What a nanobody needs to hold the loops of a Spiroplasma leucine-rich repeat protein

The surface this binder covers is a run of neighbouring loops on a BspA family leucine-rich repeat surface protein from Spiroplasma. The loops offer aromatic rings, a small greasy patch, and a few charged side chains. The binder is a nanobody, a single antibody domain that reaches its target mostly through three loops, CDR1, CDR2 and CDR3. Both chains are numbered sequentially as shown.

Target: MPKTIKEVPDKLPSEITSLNFMFLGASQFNQDLSTWDVSRVEDMVGTFANTLAFNQDISKWDSSKVVDMGYMFYKASLFNKDLSKWNVNEVLWHGWFAKNSEFENDPNKWPKFKN
Starting nanobody: QVQLVESGGGLVQAGGSLRLSCAASRSLSIFSLMGWYRQAPGKQRELVADIFGERITVYADSVKGRFTIARDNAKNTAYLQMNSLKPEDTAVYYCNAPDRDSEGEELWGQGTQVTVSS

Predicted starting complex, target first:
């Protein structure tokens, strides 16, 4: 069974290049992640999939190296912050980015995917 | 186009077990989602279980501890082991996946009937 994460460090370790499934199914997690340096992250597959409480502003994340955002908010219950300014020029696939989530209802807030 | 084919449904007594299979006609991405849904007569289709790759799983609360989803990527097949079956598990079971070749078009199988008698 997946573990429910409640807290993470204030800084993302610099060796981390993938956030795949990091918060999958987290029921109570809602910590401010704005201080994380994600500029080296290459994959965000399912990062907040099935989250129940997460709704923190991550609009300032540097997403410029990310190539895959598939399922990132799949079935995320509350998340609805404006990500429309994210640099997604390198994203190759974003299928089901927000399918069956609250965020699905606000596509104007999604990153402006090119494909 | 990738085809999904379910098998393994049938009639079983309450407390019994069934194993469903969902075979994909060709390889899907290792991180691809495969899932099982079910629909009972007069009800909406509901999630049973999702699996991402071979090890990352999510279950509906109503089946936790009784059902196990697994995936064998070498065979392009997902499995649903259903133990301790109850009459309320009676439904048509569908497998589901995004088609990465068509930008995530939703793929559904034809469904397999599971009937749990009291």
């Amino acid at each position: 069974m997946p573990k429910t994460i409640k807290e993470v460090p204030d800084k993302l370790p610099s060796e981390i290049t993938s956030l795949n499934f990091m918060f999958l199914g987290a029921s109570q997690f809602n910590q401010d992640l704005s201080t994380w340096d994600v500029s080296r992250v290459e994959d965000m597959v399912g990062t907040f999939a099935n989250t129940l409480a997460f709704n923190q502003d991550i609009s300032k994340w540097d997403s410029s190296k990310v190539v895959d955002m598939g399922y990132m908010f799949y079935k995320a219950s509350l998340f609805n912050k404006d990500l429309s300014k994210w640099n997604v020029n390198e994203v190759l696939w974003h299928g089901w980015f927000a399918k069956n989530s609250e965020f699905e209802n606000d596509p104007n807030k999604w990153p402006k995917f090119k494909n | 186009q990738v085809q999904l084919v379910e098998s393994g449904g049938g009639l079983v007594q309450a407390g019994g077990s069934l194993r469903l299979s969902c075979a994909a006609s060709r390889s899907l991405s290792i991180f691809s989602l495969m899932g099982w849904y079910r629909q009972a007569p007069g009800k909406q289709r509901e999630l049973v279980a999702d699996i991402f790759g071979e090890r990352i799983t999510v279950y509906a609360d109503s089946v936790k501890g009784r059902f196990t989803i697994a995936r064998d990527n070498a065979k392009n097949t997902a499995y649903l082991q259903m133990n301790s079956l109850k009459p309320e598990d009676t439904a048509v079971y569908y497998c589901n996946a995004p088609d990465r070749d068509s930008e995530g078009e939703e793929l559904w199988g034809q469904g397999t009937q599971v009937t749990v008698s009291s």

The structures and the outcomes below are all computed, not measured: each design is modelled on its target and judged at the interface, so whether any of them really binds is unknown.

On the target, Y71, Y74, W93 and W96 supply the rings, F21 and L24 the greasy patch, K75 and K99 positive charge, and D68 negative charge. In the starting model, the binder's L33 (CDR1) and F52 (CDR2) lie against the tyrosines, I56 and V58 (CDR2) cover the greasy patch, and D50 (CDR2) and E106 (CDR3) pair with the lysines. This starting nanobody is the first baseline. A mutant replaces it only if predicted to bind better.

Q: T57 in CDR2 has no lasting contact with the target, and the binder's N96 in CDR3 only grazes the target's W96. What is predicted to happen to binding if we go with T to L at position 57 and N to S at position 96 together?

A: Predicted binding gets weaker, and the baseline stays. The model does not settle on a reliable placement for either new side chain, so the contacts don't explain the loss, and the two substitutions can't be told apart.

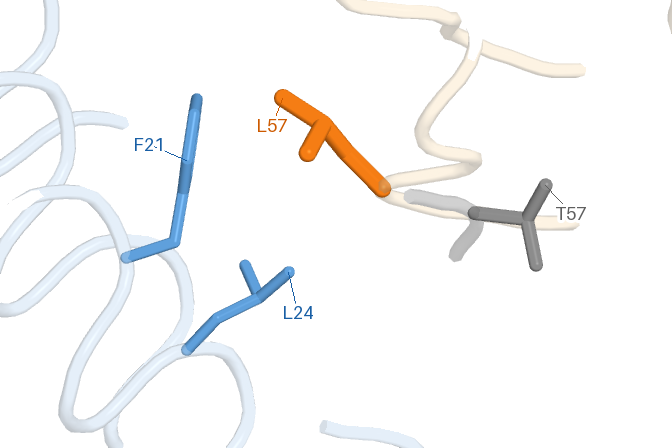
T to L at position 57, with the old side chain in gray, the new one in orange, and the target's F21 and L24 in blue. Each close-up shows one of several predicted models, with close polar atoms joined by dashes; the text follows the consensus of the predictions, so the two can differ.

Q: E103, in CDR3, lightly brushes the target's N115. Tell me if E to P at position 103 compromises predicted binding.

A: Yes, binding is predicted to be compromised, and the baseline is kept. No trustworthy position emerges for P103. Proline is rigid, so it may restrict the loop, but that is only an inference.

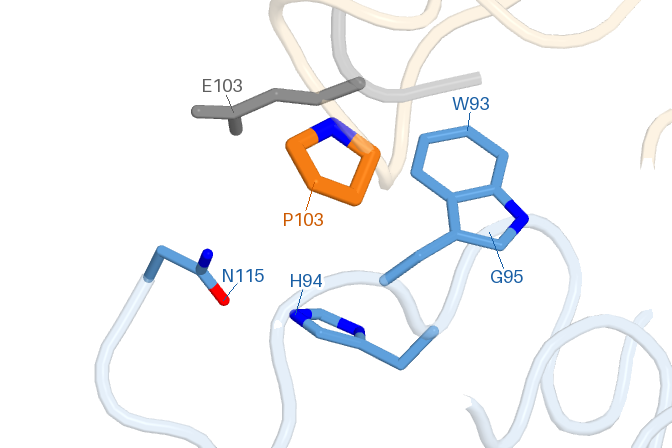
E to P at position 103, near the target's W93, H94, G95 and N115.

Q: I56, in CDR2, lies against the target's F21. Does I to V at position 56 weaken the modelled interaction between the binder and the target?

A: Yes, the interaction is predicted to weaken, so the baseline is unchanged. The placement of V56 is uncertain. Valine is as greasy as isoleucine but smaller, so it may fill the space beside F21 less well.

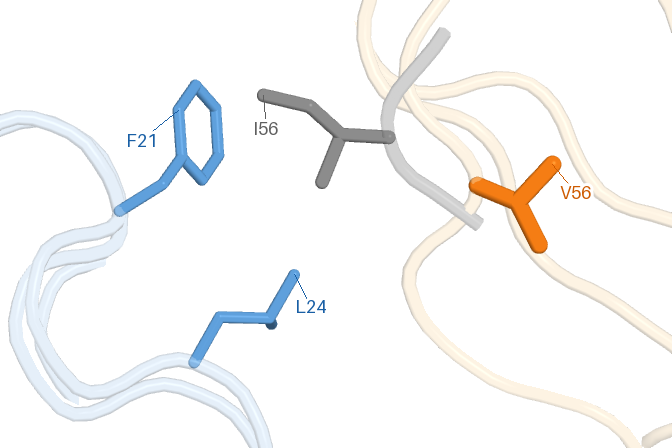
I to V at position 56, laid onto the earlier design's pose, with the target's F21 and L24.

Q: L33, in CDR1, touches the target's Y71, Y74 and W96, and its backbone hydrogen-bonds to Y71. Might the L to F variant at position 33 be expected to bind the target more poorly?

A: Yes, poorer binding is expected, and the baseline stands. The binder shifts. F33 still meets Y71 and Y74 and gains F21 and L24, but loses W96 and the backbone bond. D50's hydrogen bond to Y74 goes too. Phenylalanine's larger ring probably forces this rearrangement.

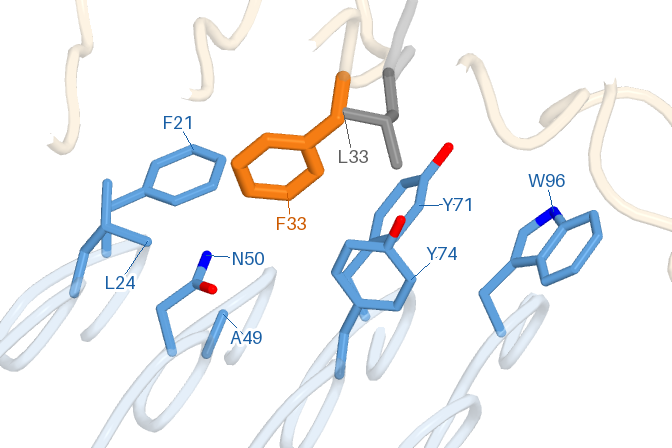
L to F at position 33, with the target's F21, L24, A49, N50, Y71, Y74 and W96.

Q: G104, in CDR3, has no side chain to offer, but its backbone hydrogen-bonds to the target's W96. Sort G to F at position 104 into one of three bins for predicted strength: stronger binder, weaker binder, or no change.

A: Weaker binder, by prediction; the baseline remains. F104 finds the target's W110, and E103 gains contact with H94. In exchange, the backbone bond to W96 disappears, as do the salt bridges from D50 to K75 and from E106 to K99. A bulky ring where there was none likely disturbs the neighbouring contacts.

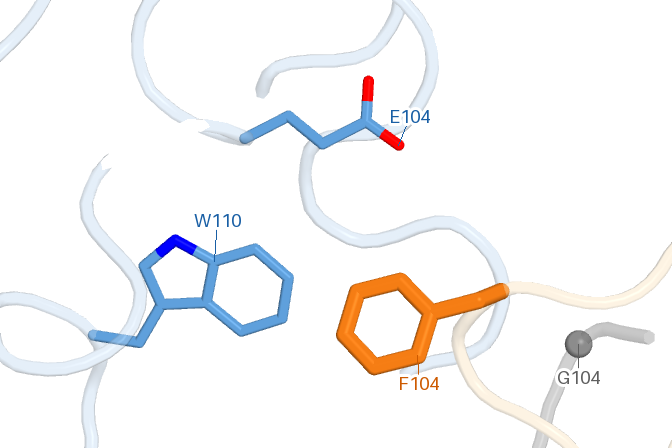
G to F at position 104, with the old binder laid onto the new pose and the target's E104 and W110 drawn.

Q: R100, in CDR3, rests on the target's W93. Identify the predicted impact of R to V at position 100 on the binding strength of this binder.

A: Predicted binding strength is roughly unaffected, and the baseline is retained. V100 makes no lasting contact, and D50's salt bridge with K75 is lost as well. In this pose, the arginine's contact with W93 seems to contribute little.

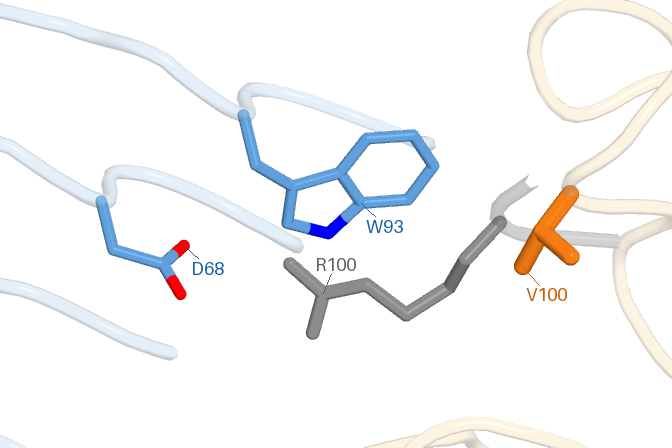
R to V at position 100, with the target's D68 and W93.

Q: F52, in CDR2, sits among the target's F21, Y71 and Y74. What is predicted to happen to binding if we go with F to M at position 52?

A: It gets much weaker in the prediction, and the baseline holds. M52 has no dependable placement. Methionine is greasy but lacks a ring, which may matter among these aromatic neighbours.

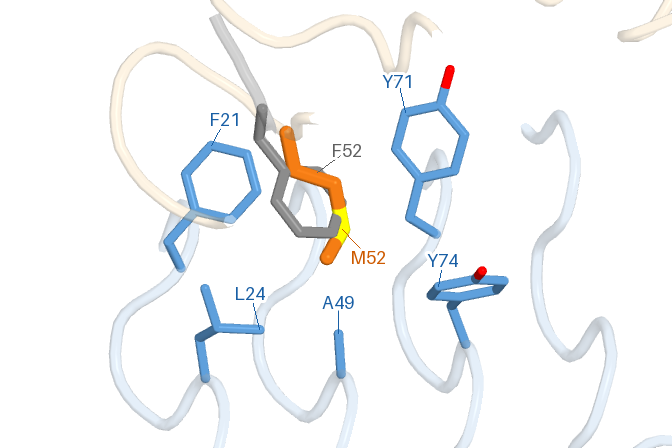
F to M at position 52, with the target's F21, L24, A49, Y71 and Y74.

Q: The same F52, with the same three neighbours, can be changed another way. Tell me if F to L at position 52 compromises predicted binding.

A: Yes, it is predicted to be badly compromised, and the baseline is still the same. L52 can't be placed reliably either. Like methionine, leucine is greasy without being aromatic, so greasiness alone does not appear to be enough here.

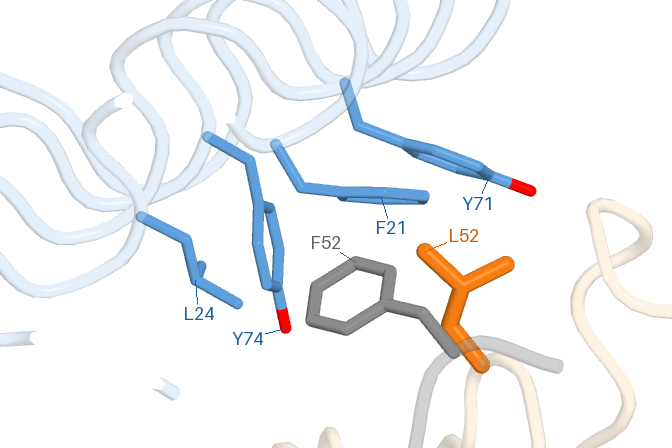
F to L at position 52, with the target's F21, L24, Y71 and Y74.

Q: P98, in CDR3, lies against the target's Y71 and W96. Does P to L at position 98 weaken the modelled interaction between the binder and the target?

A: No, the interaction is predicted to tighten, and the mutant carrying L98 becomes the baseline. The binder shifts: L98 keeps Y71 and W96, adds Y74, and its backbone now hydrogen-bonds to Y71. F52 also reaches L24. Some contacts are lost, including D50's salt bridge with K75. Leucine's longer, flexible side chain plausibly covers more of the aromatic surface.

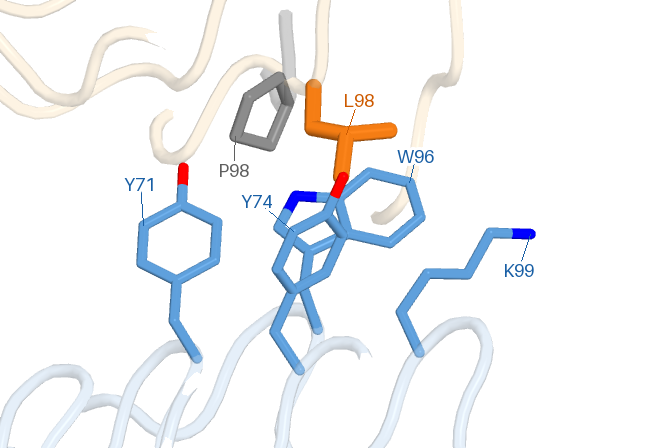
P to L at position 98, with the target's Y71, Y74, W96 and K99.

Q: In this new baseline, S32 (CDR1) just reaches the target's Y71, while R100 (CDR3) forms a salt bridge with D68 and lies against Y71 and W93. Might the variant with S to V at position 32 and R to W at position 100 be expected to bind the target more poorly?

A: Yes, much poorer binding is expected, and the L98 baseline stays. Neither new side chain is placed with confidence. Tryptophan has no positive charge to pair with D68, which may contribute, but the two substitutions are not separated.

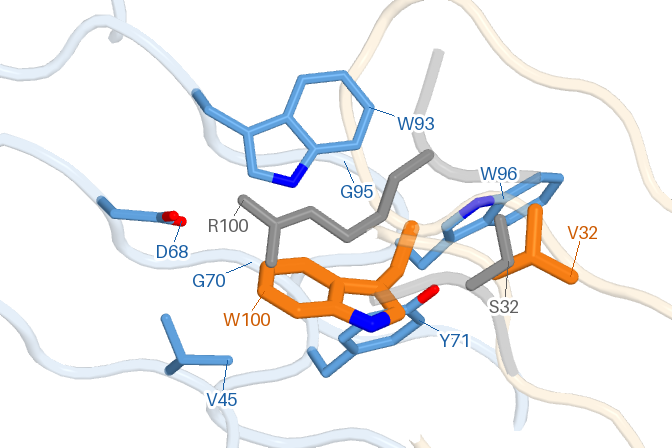
S to V at position 32 and R to W at position 100, laid onto the earlier design's pose, with the target's V45, D68, G70, Y71, W93, G95 and W96.

Q: I56, in CDR2, now touches both F21 and L24 of the target. Sort I to N at position 56 into one of three bins for predicted strength: stronger binder, weaker binder, or no change.

A: Stronger binder, by prediction, and N56 joins L98 in the baseline. N56 keeps F21 but gives up L24. Elsewhere, D50 regains its salt bridge with K75 but loses its hydrogen bond to Y74, and R100's backbone bonds to Y71. Asparagine is polar, which may suit a partly water-facing spot, though the contacts don't settle the matter.

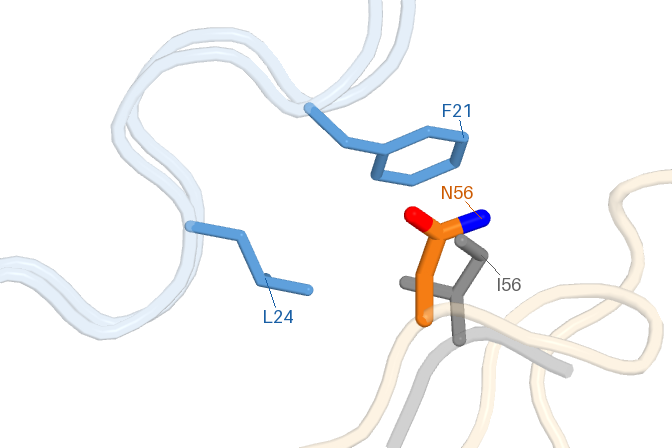
I to N at position 56, with the target's F21 and L24.

Q: F52 now touches the target's F21, L24, Y71 and Y74, while R100 pairs with D68 and contacts Y71. Identify the predicted impact of F to S at position 52 together with R to L at position 100 on the binding strength of this binder.

A: Predicted binding strength drops sharply, and the baseline is untouched. Neither replacement has a reliable position. Serine is small and polar, and leucine can't pair with D68. Either change could hurt, and this mutant doesn't say which does.

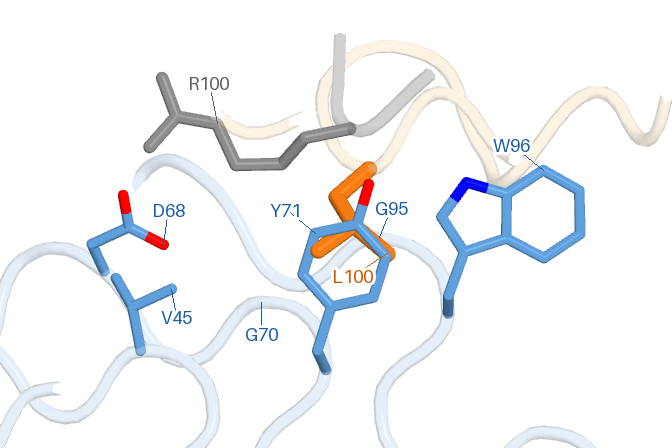
R to L at position 100, laid onto the earlier design's pose, with the target's V45, D68, G70, Y71, G95 and W96.

Q: F31, in CDR1, rests on the target's F21 and V45, while S102, in CDR3, skims W96. What is predicted to happen to binding if we go with F to E at position 31 and S to Y at position 102?

A: It improves in the prediction, and both substitutions enter the baseline beside L98 and N56. The local contacts don't explain why: E31 sits near D68, which is also negative, and Y102 still only skims W96. Elsewhere, N56 regains L24 and L98 reaches K99, while D50's salt bridge with K75 is lost. Credit can't be split between the two.

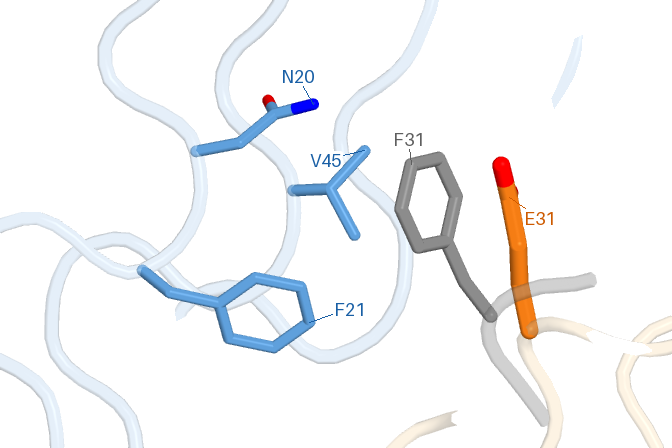
F to E at position 31, with the target's N20, F21 and V45.

Q: F52 still covers the target's F21, L24, Y71 and Y74, and E105, in CDR3, lightly meets W96. Tell me if F to Y at position 52 with E to F at position 105 compromises predicted binding.

A: Yes, severely, according to the prediction, and the baseline is kept. Y52 retains F21 and Y71 and gains V45, but loses L24 and Y74. F105 has no lasting contact, and the backbone bonds from D99 to W96 and from R100 to W93 vanish. Tyrosine's added hydroxyl may fit poorly in a greasy setting, though F105 could share the blame.

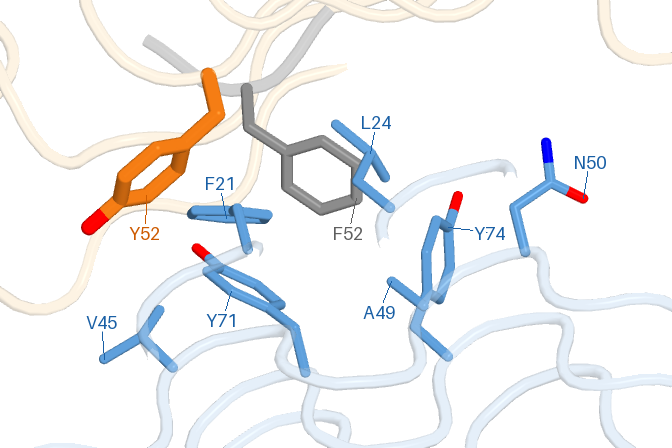
F to Y at position 52, with the target's F21, L24, V45, A49, N50, Y71 and Y74.

Q: L33 lies against the target's Y71 and Y74, with its backbone bonded to Y71. Does L to V at position 33 weaken the modelled interaction between the binder and the target?

A: No, the interaction is predicted to be essentially unaffected, and the baseline does not change. V33 keeps both tyrosines and the backbone bond. Valine is also greasy and compact, which probably explains why it substitutes so easily.

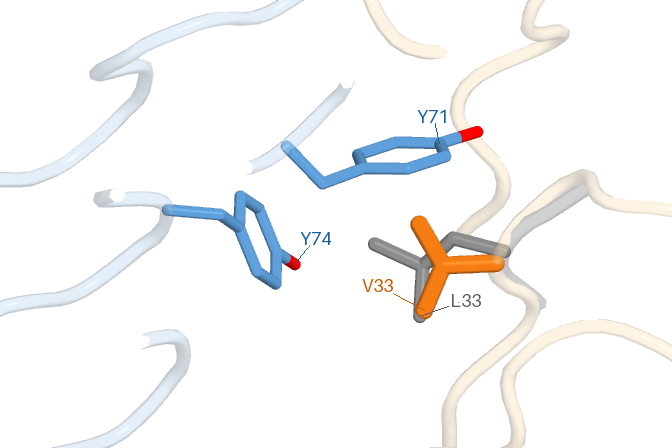
L to V at position 33, with the target's Y71 and Y74.

Q: E103 only grazes the target's W93, and G104 now has no lasting contact. Might the variant with E to P at position 103 and G to K at position 104 be expected to bind the target more poorly?

A: No, binding should be similar by prediction, and the baseline stays. P103 skims G95 and W96, and K104 skims W96. Contacts this light on both sides of the change fit a small effect.

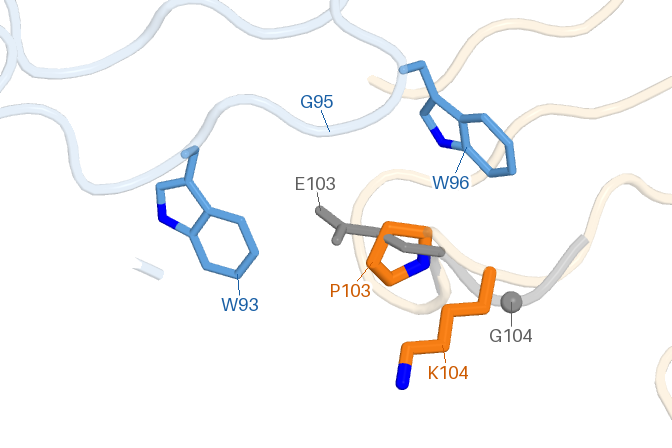
E to P at position 103 and G to K at position 104, with the target's W93, G95 and W96.

The best design overall is therefore the baseline carrying P98L, I56N, F31E and S102Y, and it is predicted to bind far better than the starting nanobody.

Final nanobody: QVQLVESGGGLVQAGGSLRLSCAASRSLSIESLMGWYRQAPGKQRELVADIFGERNTVYADSVKGRFTIARDNAKNTAYLQMNSLKPEDTAVYYCNALDRDYEGEELWGQGTQVTVSS

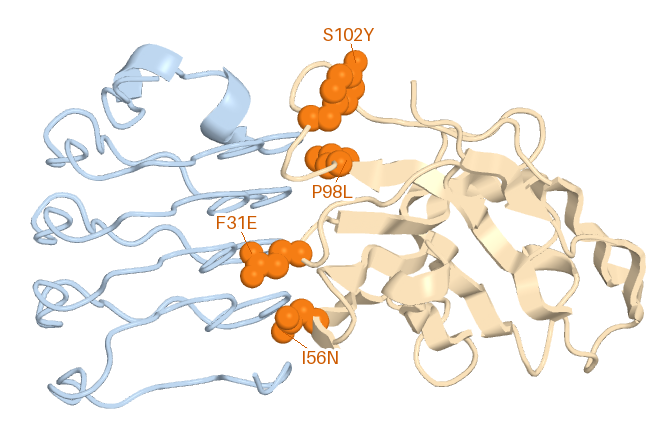
The whole final complex, with the target in pale blue, the binder in pale orange, and the side chains that differ from the start shown as orange spheres.

What does this target want from a binder? The predictions favor an aromatic, fully greasy side chain at position 52, set among F21, L24, Y71 and Y74. Phenylalanine is the only residue that holds up there: methionine and leucine each fail alone, and serine and tyrosine fail in combination with other changes. Position 33 favors a compact greasy residue, leucine or valine, against Y71 and Y74; phenylalanine is predicted to be too much. At position 98, leucine is favored over proline, spanning Y74, W96 and K99 while its backbone bonds to Y71.

At position 56, asparagine is favored and valine is not, although they were tried in different baselines. Arginine at position 100 is a sensible choice because it pairs with D68 in the final model. The evidence is mixed, however: valine cost little before that pairing appeared, and the later failures came with other substitutions. Glutamate at 31 and tyrosine at 102 are favored only as a pair, for reasons the contacts leave open.

Avoid a bulky ring at position 104. Treat proline at 103 with caution, since it is predicted to hurt alone in the starting design but to be tolerated beside K104 in the final one. D50 and E106, which face the target's lysines, were never varied, so keeping them is prudent rather than proven.